# Refining a minibinder against a DUF2283 protein

The starting design is a 76-residue minibinder that lays two helices, a strand and a long loop against a DUF2283 domain-containing protein from Thermoactinomycetaceae. Every verdict on binding comes from scoring a predicted structure, so neither structures nor outcomes are measured.

Target sequence: MAYVHLVSNNRNIKVKNTDELEENSDLNLDFDASGKVIGIEFFGFTALKFRDMNNVKKIYTKNQSDKGIIYSFRLADIKPKKSVQVNGLVLYFKGEEFEDFVGLDITDVNLYGREILDSLTI

Starting binder sequence: MEIYSFRASPKGLERLVSYIREGNYEAIEIFLETANFPVAPSPRSDNSVPVTVERDGRRYRLSYRDERGELREVPV

Here is the predicted structure of the unmutated complex.
């Protein structure tokens, strides 16, 4: 089992509910009271991909897109074939059946807060 | 004998209990290995509990305290 904090691990931010991703049950999403994903729990082979991470506090790269600034987390430099949109973020997968999670984009910067996202940026 | 200590969410605990009861040794090994990566963060503290797994060969024993503080053990 591996875990990623999408926001600061602040005691004032609490899990309201959790749900497995329908497309891939090896991702379990933790939601706060506002309905945003604040952390992701990874199981199985997906969890093994975190072996080589050396910094779990600064996970994002800040990028420009057609829709404004996005914050990206990537486990590998691989073009995804599938994606899943969740409230304020997009999850990316290498495989056609949503296998092999490769990263995510935070697409709703206002929902997450730019200051918080910048504090977690490389 | 090896002893693993980590925090588990309700979902992580549910999966690990199922793996132990089913004797799914590969899934147990992956779970324990990934929970012990040198830089692995724990699940959020408000939604997780401390867990101990004792391993003796292929015999696994899980112990944790539930929401009421009661000690629970899961032998296989």
């Amino acid at each position: 089992m591996a875990y990623v904090h999408l926001v600061s691990n602040n005691r004032n931010i609490k899990v309201k509910n959790t749900d497995e991703l329908e497309e891939n049950s090896d991702l379990n999403l933790d939601f706060d009271a506002s309905g945003k994903v604040i952390g992701i729990e990874f199981f199985g082979f997906t969890a093994l991909k975190f072996r080589d991470m050396n910094n779990v506090k600064k996970i994002y790269t800040k990028n420009q897109s057609d829709k404004g600034i996005i914050y990206s987390f990537r486990l590998a430099d691989i073009k995804p074939k599938k994606s899943v949109q969740v409230n304020g973020l997009v999850l990316y997968f290498k495989g056609e059946e949503f296998e092999d999670f490769v990263g995510l984009d935070i697409t709703d910067v206002n929902l997450y807060g730019r200051e918080i996202l910048d504090s977690l940026t490389i | 004998m090896e002893i693993y200590s980590f925090r588990a969410s309700p979902k992580g605990l549910e999966r690990l209990v199922s793996y132990i009861r089913e004797g799914n040794y590969e899934a147990i090994e992956i779970f324990l290995e990934t929970a012990n990566f040198p830089v692995a963060p724990s699940p959020r503290s408000d939604n997780s509990v401390p867990v101990t797994v004792e391993r003796d060969g292929r015999r696994y024993r899980l112990s944790y305290r539930d929401e009421r503080g009661e000690l629970r053990e899961v032998p296989v």

The binder's second helix rests against the target's N-terminal Met1 and the surface from Phe43 to Arg51. Just beyond it, binder Phe37 lies against Leu48, Phe50 and Arg51 of a target helix, and the long loop continues toward target His5, Lys14 and Val15. Polar contacts accompany this packing: binder Arg15 forms salt bridges with target Glu20 and Asp26, binder Glu33 pairs with target Arg51, and binder Ser9 hydrogen-bonds to target Glu41.

## The strands and loops

The first design changes binder Ser5 to Arg and is predicted to bind more weakly. This position, in the first strand, makes no lasting contact with the target as either residue. Farther along the binder, Ser42 loses its backbone hydrogen bond to target His5, and binder Arg44 leaves target Val15 and Ile38. The contacts do not reveal how the edit causes these losses. The starting design remains the parent sequence, the best so far and the basis for the next edit.

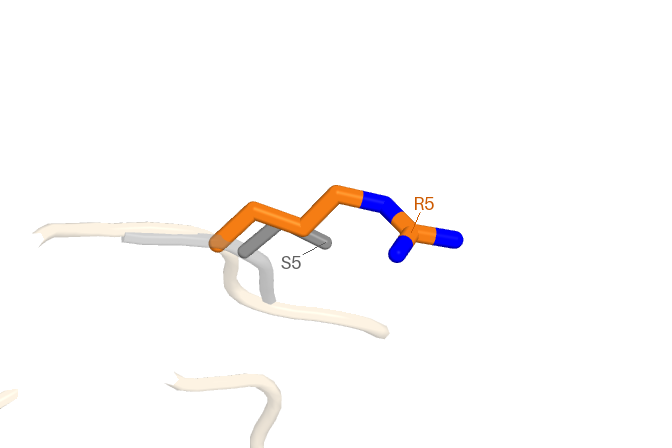
Binder Ser5 to Arg is shown with the old side chain gray and the new one orange; target residues, blue in close-ups, are too distant to appear here. The close-ups each come from a single predicted structure, whose polar contacts are dashed; a bond that most other predictions lack is treated as absent in the text.

Changing binder Ala35 to Phe, Val39 to Ala and Asp46 to Ala together is strongly disfavored by the calculation. Phe35 keeps the backbone hydrogen bond to target Met1 but finds no packing for its ring. Ala39 trades target Val56 for contacts with Asn54 and Asn55, while Ala46 gives up target Lys14 and the hydrogen bond to the backbone of Val15. Any of the three could be responsible.

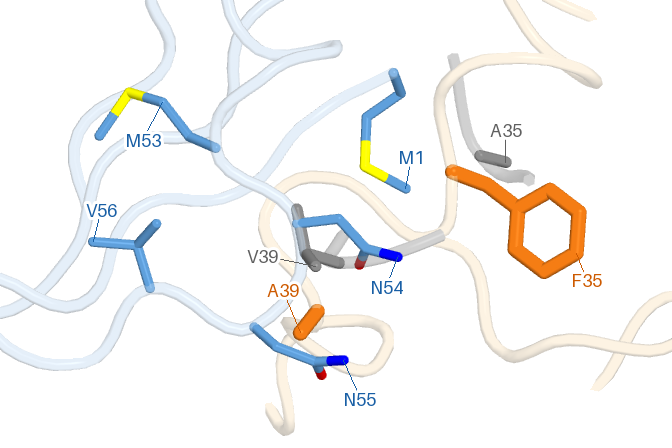
Binder Val39 to Ala and Ala35 to Phe, with target Met1, Met53, Asn54, Asn55 and Val56.

In the long loop, changing binder Asn47 to Gln makes the design far less likely to bind, by the model. Asparagine rests against target Val15, whereas glutamine, one methylene longer, has no stable partner. Binder Arg44 gains salt bridges to target Asp30 and Glu41, but binder residues 41 to 43 lose contacts with target Val56, His5 and Met1. The rearranged loop appears to lose more than it gains.

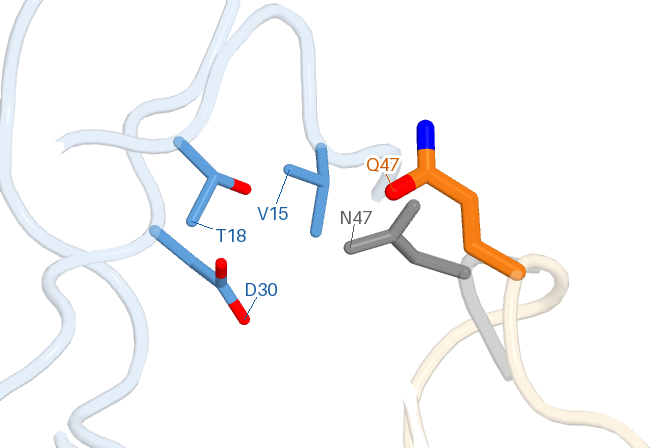
Binder Asn47 to Gln, with target Val15, Thr18 and Asp30.

At the same position, Asn47 to Arg is predicted to be deleterious. Arginine retains the contact with target Val15, yet binder Arg44 leaves target Tyr3 and Val15, and binder Asp46 no longer lies against target Lys14. In this parent sequence, a longer side chain at position 47 seems to unsettle its neighbors.

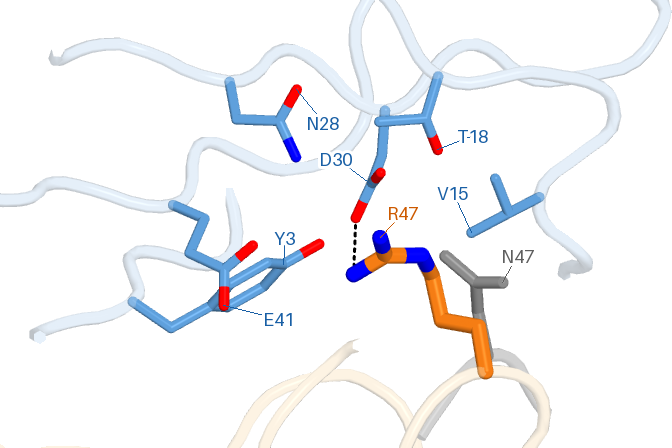
Binder Asn47 to Arg, with target Tyr3, Val15, Thr18, Asn28, Asp30 and Glu41.

The design changing binder Ser9 to Arg is inferior by the score. The loop serine's hydrogen bond to target Glu41 gives way to salt bridges with target Asp30 and Glu41, a natural match for this acidic patch. However, binder Phe31 and Ala35 lose their backbone hydrogen bonds to target Met1, although binder Thr34 gains one. Accommodating the arginine may shift the second helix enough to outweigh the charge pairing.

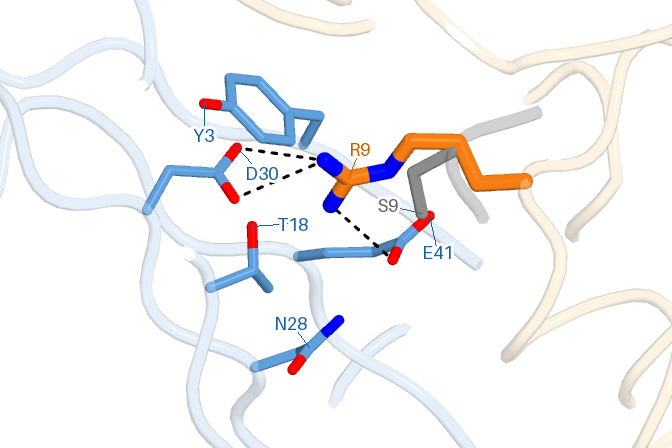
Binder Ser9 to Arg, with target Tyr3, Thr18, Asn28, Asp30 and Glu41.

## The helices and their surroundings

With Thr34 to Ser in the second helix, the binder is predicted to bind more tightly. Both residues hydrogen-bond to the backbone of target Met1 and touch target Ala47, but serine lacks threonine's methyl group and no longer packs against Met1 or Leu48. An improvement despite less packing suggests that this spot is cramped and suits a small residue. The edit is carried into the parent sequence.

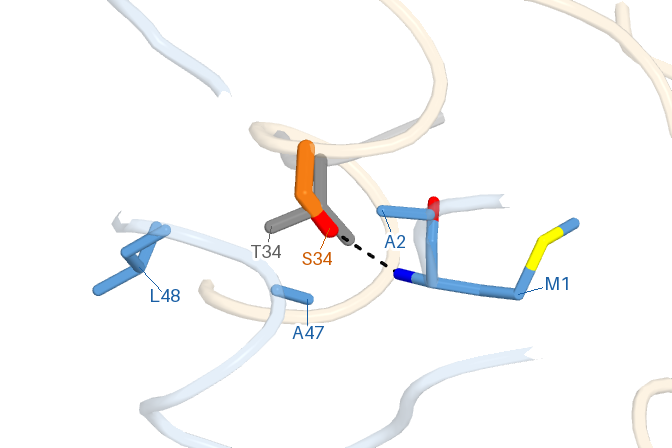
Binder Thr34 to Ser, with target Met1, Ala2, Ala47 and Leu48.

Changing binder Glu22 to Gln is predicted to be neutral. Neither residue engages the target consistently from this position in the first helix, so the lost charge probably matters little to the interface. The edit is not kept.

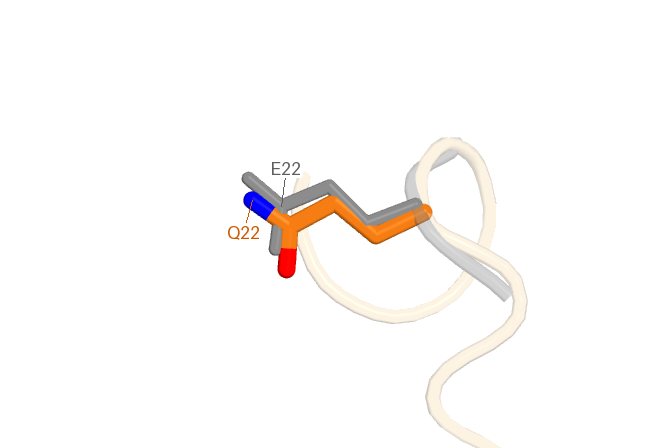
Binder Glu22 to Gln, with no target residue near enough to draw.

The calculation strongly disfavors the next design, binder Ser42 to Glu. The loop's backbone hydrogen bond to target His5 survives. The losses appear instead at binder Lys11, which in the current parent sequence forms a salt bridge with target Glu20 and lies against target Phe43. Local contacts do not explain this distant effect.

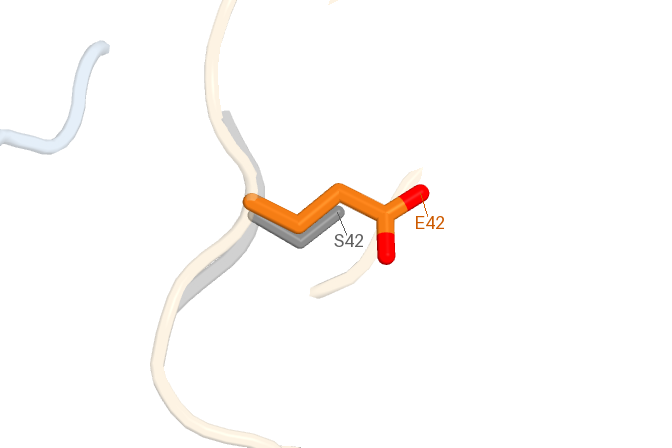
Binder Ser42 to Glu, with no target residue within drawing distance.

A binder combining Ala40 to Asn, Ser42 to Glu and Asn47 to Lys is predicted to bind more weakly. Where alanine had no regular partner, Asn40 hydrogen-bonds to the backbone of target Met1 and Tyr3. Glu42 only grazes target His5, and Lys47 stays against target Val15. Binder Lys11 again loses its salt bridge, and binder Pro41 leaves target Val56. Glu42 is a plausible contributor, given its effect alone, but the roles of the other two edits are unresolved.

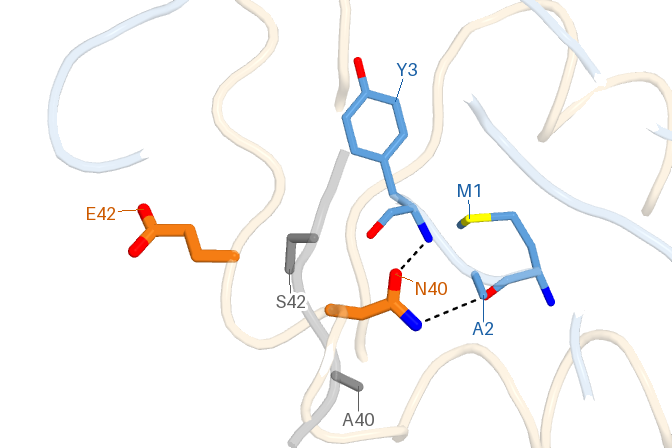
Binder Ala40 to Asn and Ser42 to Glu, with target Met1, Ala2 and Tyr3.

Back in the second helix, binder Phe31 to Tyr is predicted to be deleterious. The ring still sits against target Met1 and Phe43, and the backbone hydrogen bond to Met1 persists. Binder Lys11, however, moves from target Glu20 and Asn28 to Thr18. The added hydroxyl may be awkward beside nonpolar partners, although the ring's unchanged contacts offer no direct evidence.

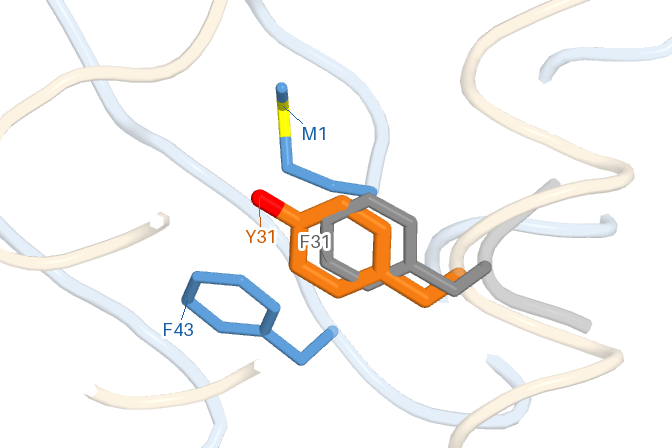
Binder Phe31 to Tyr, with target Met1 and Phe43.

Changing binder Phe37 to Glu gives a design that is far inferior by the score. Phenylalanine reaches from the second strand to cover target Leu48, Phe50 and Arg51, while glutamate touches only Arg51 and forms no salt bridge with it. The backbone hydrogen bonds from binder Phe31 and Ala35 to target Met1 also disappear. The ring probably serves as a hydrophobic anchor that helps seat the adjoining helix.

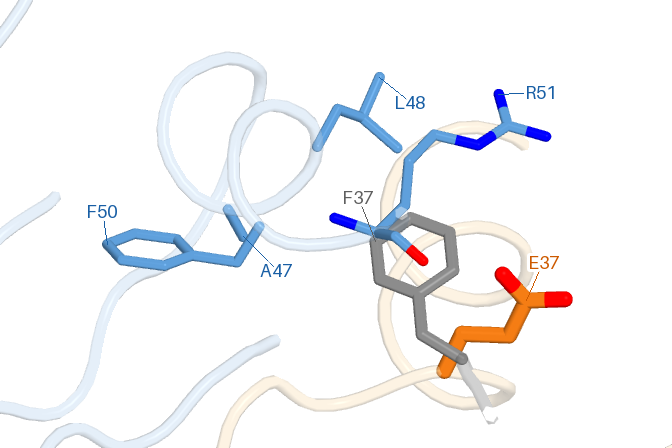
Binder Phe37 to Glu, with target Ala47, Leu48, Phe50 and Arg51.

With Ala8 to Lys, Glu33 to Asp and Arg44 to Tyr, the binder is much less likely to bind, by the model. In the parent sequence, Ala8 brushes target Met1 and Glu41, binder Glu33 pairs with target Arg51, and binder Arg44 lies among target Tyr3, Ile13, Val15 and Ile38. The edited binder cannot be placed reliably, so there are no new contacts to interpret. Crowding at position 8, shorter reach at 33 and the loss of arginine's hydrogen bonds at 44 are all possible causes.

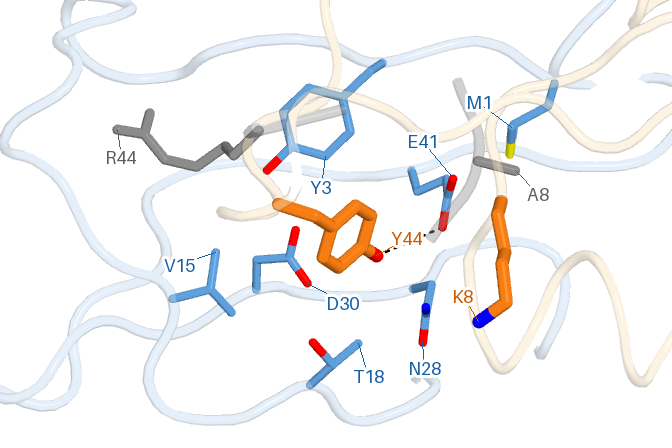
Binder Arg44 to Tyr and Ala8 to Lys, with target Met1, Tyr3, Val15, Thr18, Asn28, Asp30 and Glu41.

## The second strand and the first helix

The next design changes binder Ser34 to Gly, Pro38 to Thr and Ala40 to Asn, and it is favored by the calculation. Gly34 gives up serine's hydrogen bond and only skims the target. Positions 38 and 40, previously without steady partners, both engage: the Thr38 backbone hydrogen-bonds to target Asn54 and Asn55, while binder Asn40 bonds to the backbone of target His5, Val7 and Val56. Binder Phe37 adds a backbone hydrogen bond with target Tyr3, although binder Lys11 loses its salt bridge.

Proline has no backbone NH to donate, so replacing it may help the strand pair with the target. The individual contributions cannot be separated, and Asn40 has already appeared in a disfavored combination, with different partners. All three edits enter the parent sequence.

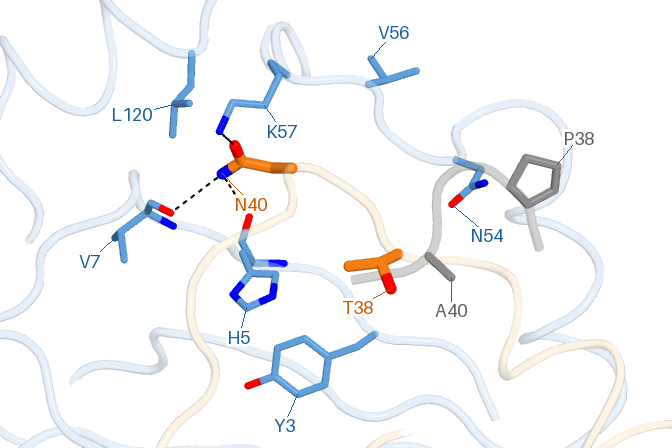
Binder Ala40 to Asn and Pro38 to Thr, with the old binder overlaid on the new pose beside target Tyr3, His5, Val7, Asn54, Val56, Lys57 and Leu120.

In the first helix, binder Lys11 to Leu is predicted to be beneficial. By this stage the lysine touches target Glu20 without forming a salt bridge. Leucine instead settles against target Thr18 and Asp19, and binder Ser9 gains a contact with Thr18 while losing a hydrogen bond to target Asn28. A compact nonpolar side chain is probably easier to bury here than an unpaired charge. Leu11 is carried forward.

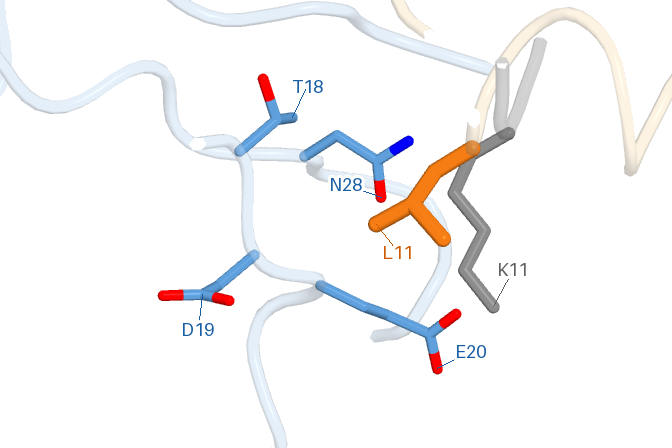
Binder Lys11 to Leu, with target Thr18, Asp19, Glu20 and Asn28.

## The long loop and the adjoining strand

Changing binder Asn47 to Lys leaves predicted binding about the same. Lysine preserves the contact with target Val15 but loses the hydrogen bond that asparagine now makes to target Thr18. Since glutamine and arginine were disfavored in the starting design, tolerance for a long side chain here may depend on how the loop is seated. The parent sequence keeps Asn47.

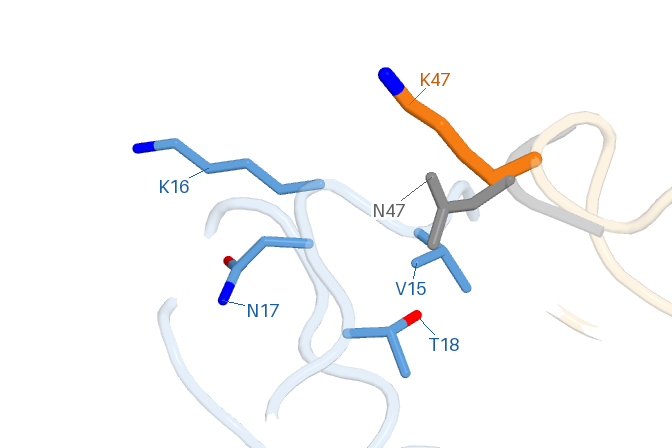
Binder Asn47 to Lys, with target Val15, Lys16, Asn17 and Thr18.

Together, binder Glu26 to Asp, Ser42 to Phe and Asn47 to Ala are predicted to be neutral. Asp26 loses only a glancing contact with target Phe45. Phe42 exchanges serine's hydrogen bonds for broader packing that takes in target Val7, Ser8 and Ile13, and binder Ala47 still touches target Val15. Binder Asn40 and Pro41 lose their hydrogen bonds to target Lys57. The gains and losses may cancel, and none of the edits is adopted.

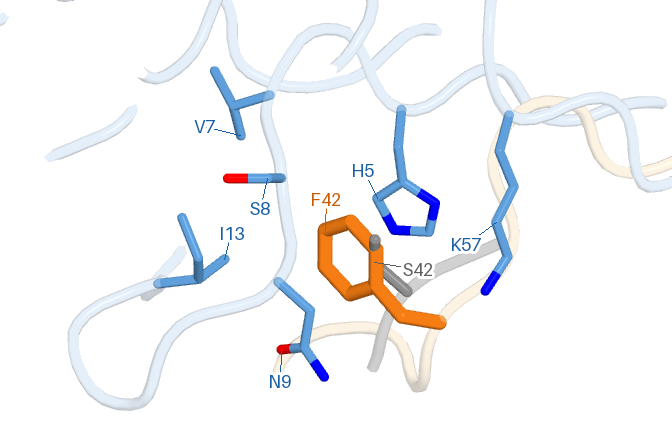
Binder Ser42 to Phe, with target His5, Val7, Ser8, Asn9, Ile13 and Lys57.

Applied to the current parent sequence, binder Ser42 to Glu is neither favored nor disfavored by the calculation. Glutamate maintains the hydrogen bonds to target His5 and Asn9 and adds a salt bridge with target Lys57. The same edit was strongly disfavored earlier, when its charge had no such partner, so the new pairing may offset the cost of bringing a carboxylate to the interface. Ser42 stays.

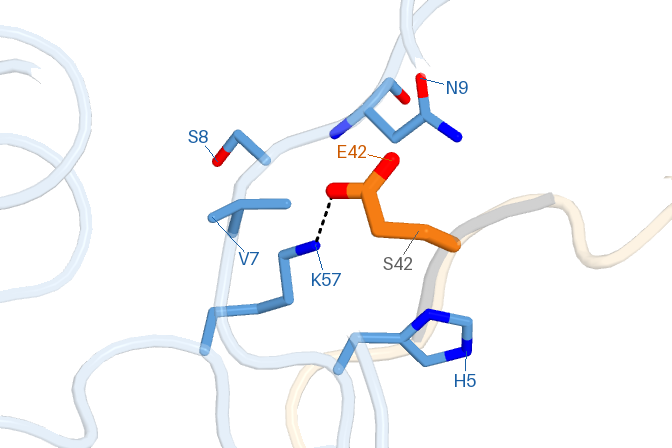
Binder Ser42 to Glu, with target His5, Val7, Ser8, Asn9 and Lys57.

A design changing binder Ala35 to Ile, Phe37 to Tyr and Val39 to Leu is predicted to bind much more weakly. All three positions retain their backbone hydrogen bonds. Tyr37 gains a hydrogen bond to target Arg51 but leaves Asn54, and binder Leu39 extends beyond target Val4, Phe50 and Met53 to reach Ile59 and Phe73. Binder Asn40 and Pro41 lose their bonds to target Lys57. The combined bulk may strain a close fit, though the contacts neither account for so large a drop nor single out one edit.

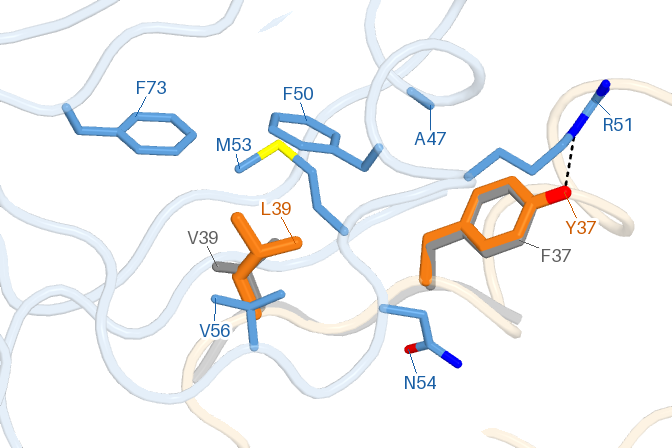
Binder Val39 to Leu and Phe37 to Tyr, with target Ala47, Phe50, Arg51, Met53, Asn54, Val56 and Phe73.

## The whole interface

The best design differs from the start by Lys11 to Leu, Thr34 to Gly (by way of Ser), Pro38 to Thr and Ala40 to Asn. It is predicted to bind far more tightly than the starting design, and its interface is modelled with confidence.

Final binder sequence: MEIYSFRASPLGLERLVSYIREGNYEAIEIFLEGANFTVNPSPRSDNSVPVTVERDGRRYRLSYRDERGELREVPV

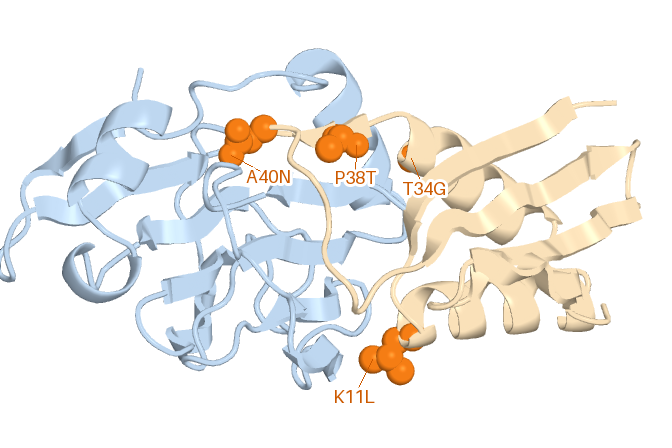
The whole final complex, with the target pale blue, the binder pale orange and the side chains that differ from the start as orange spheres.

The predictions favor a binder whose residues 37 to 40 hydrogen-bond along two target segments, Tyr3 to Val7 and Asn54 to Lys57. In the preferred arrangement, binder Phe37 covers target Leu48 and Phe50, and threonine replaces proline at binder position 38. The compact binder Val39 fits against target Val4, Phe50 and Met53, while the amide of binder Asn40 reaches the target backbone.

Around this core, the calculation prefers phenylalanine at binder position 31 against target Met1 and Phe43, a very small residue at 34, leucine at 11 and a short polar side chain at 9. Binder Arg15, Glu33, Arg44 and Asp46 supply complementary charges in the final model, although none is tested alone.

The predictions argue against a carboxylate at binder position 37, a ring hydroxyl at 31, arginine at 5 or 9, and enlarging 35, 37 and 39 together. Loop positions 42 and 47 tolerate the substitutions tried in the later parent sequence, but gain nothing from them. Throughout, an added salt bridge or extra packing is not enough on its own, and the favored designs also preserve the backbone hydrogen bonds to the target's N-terminus.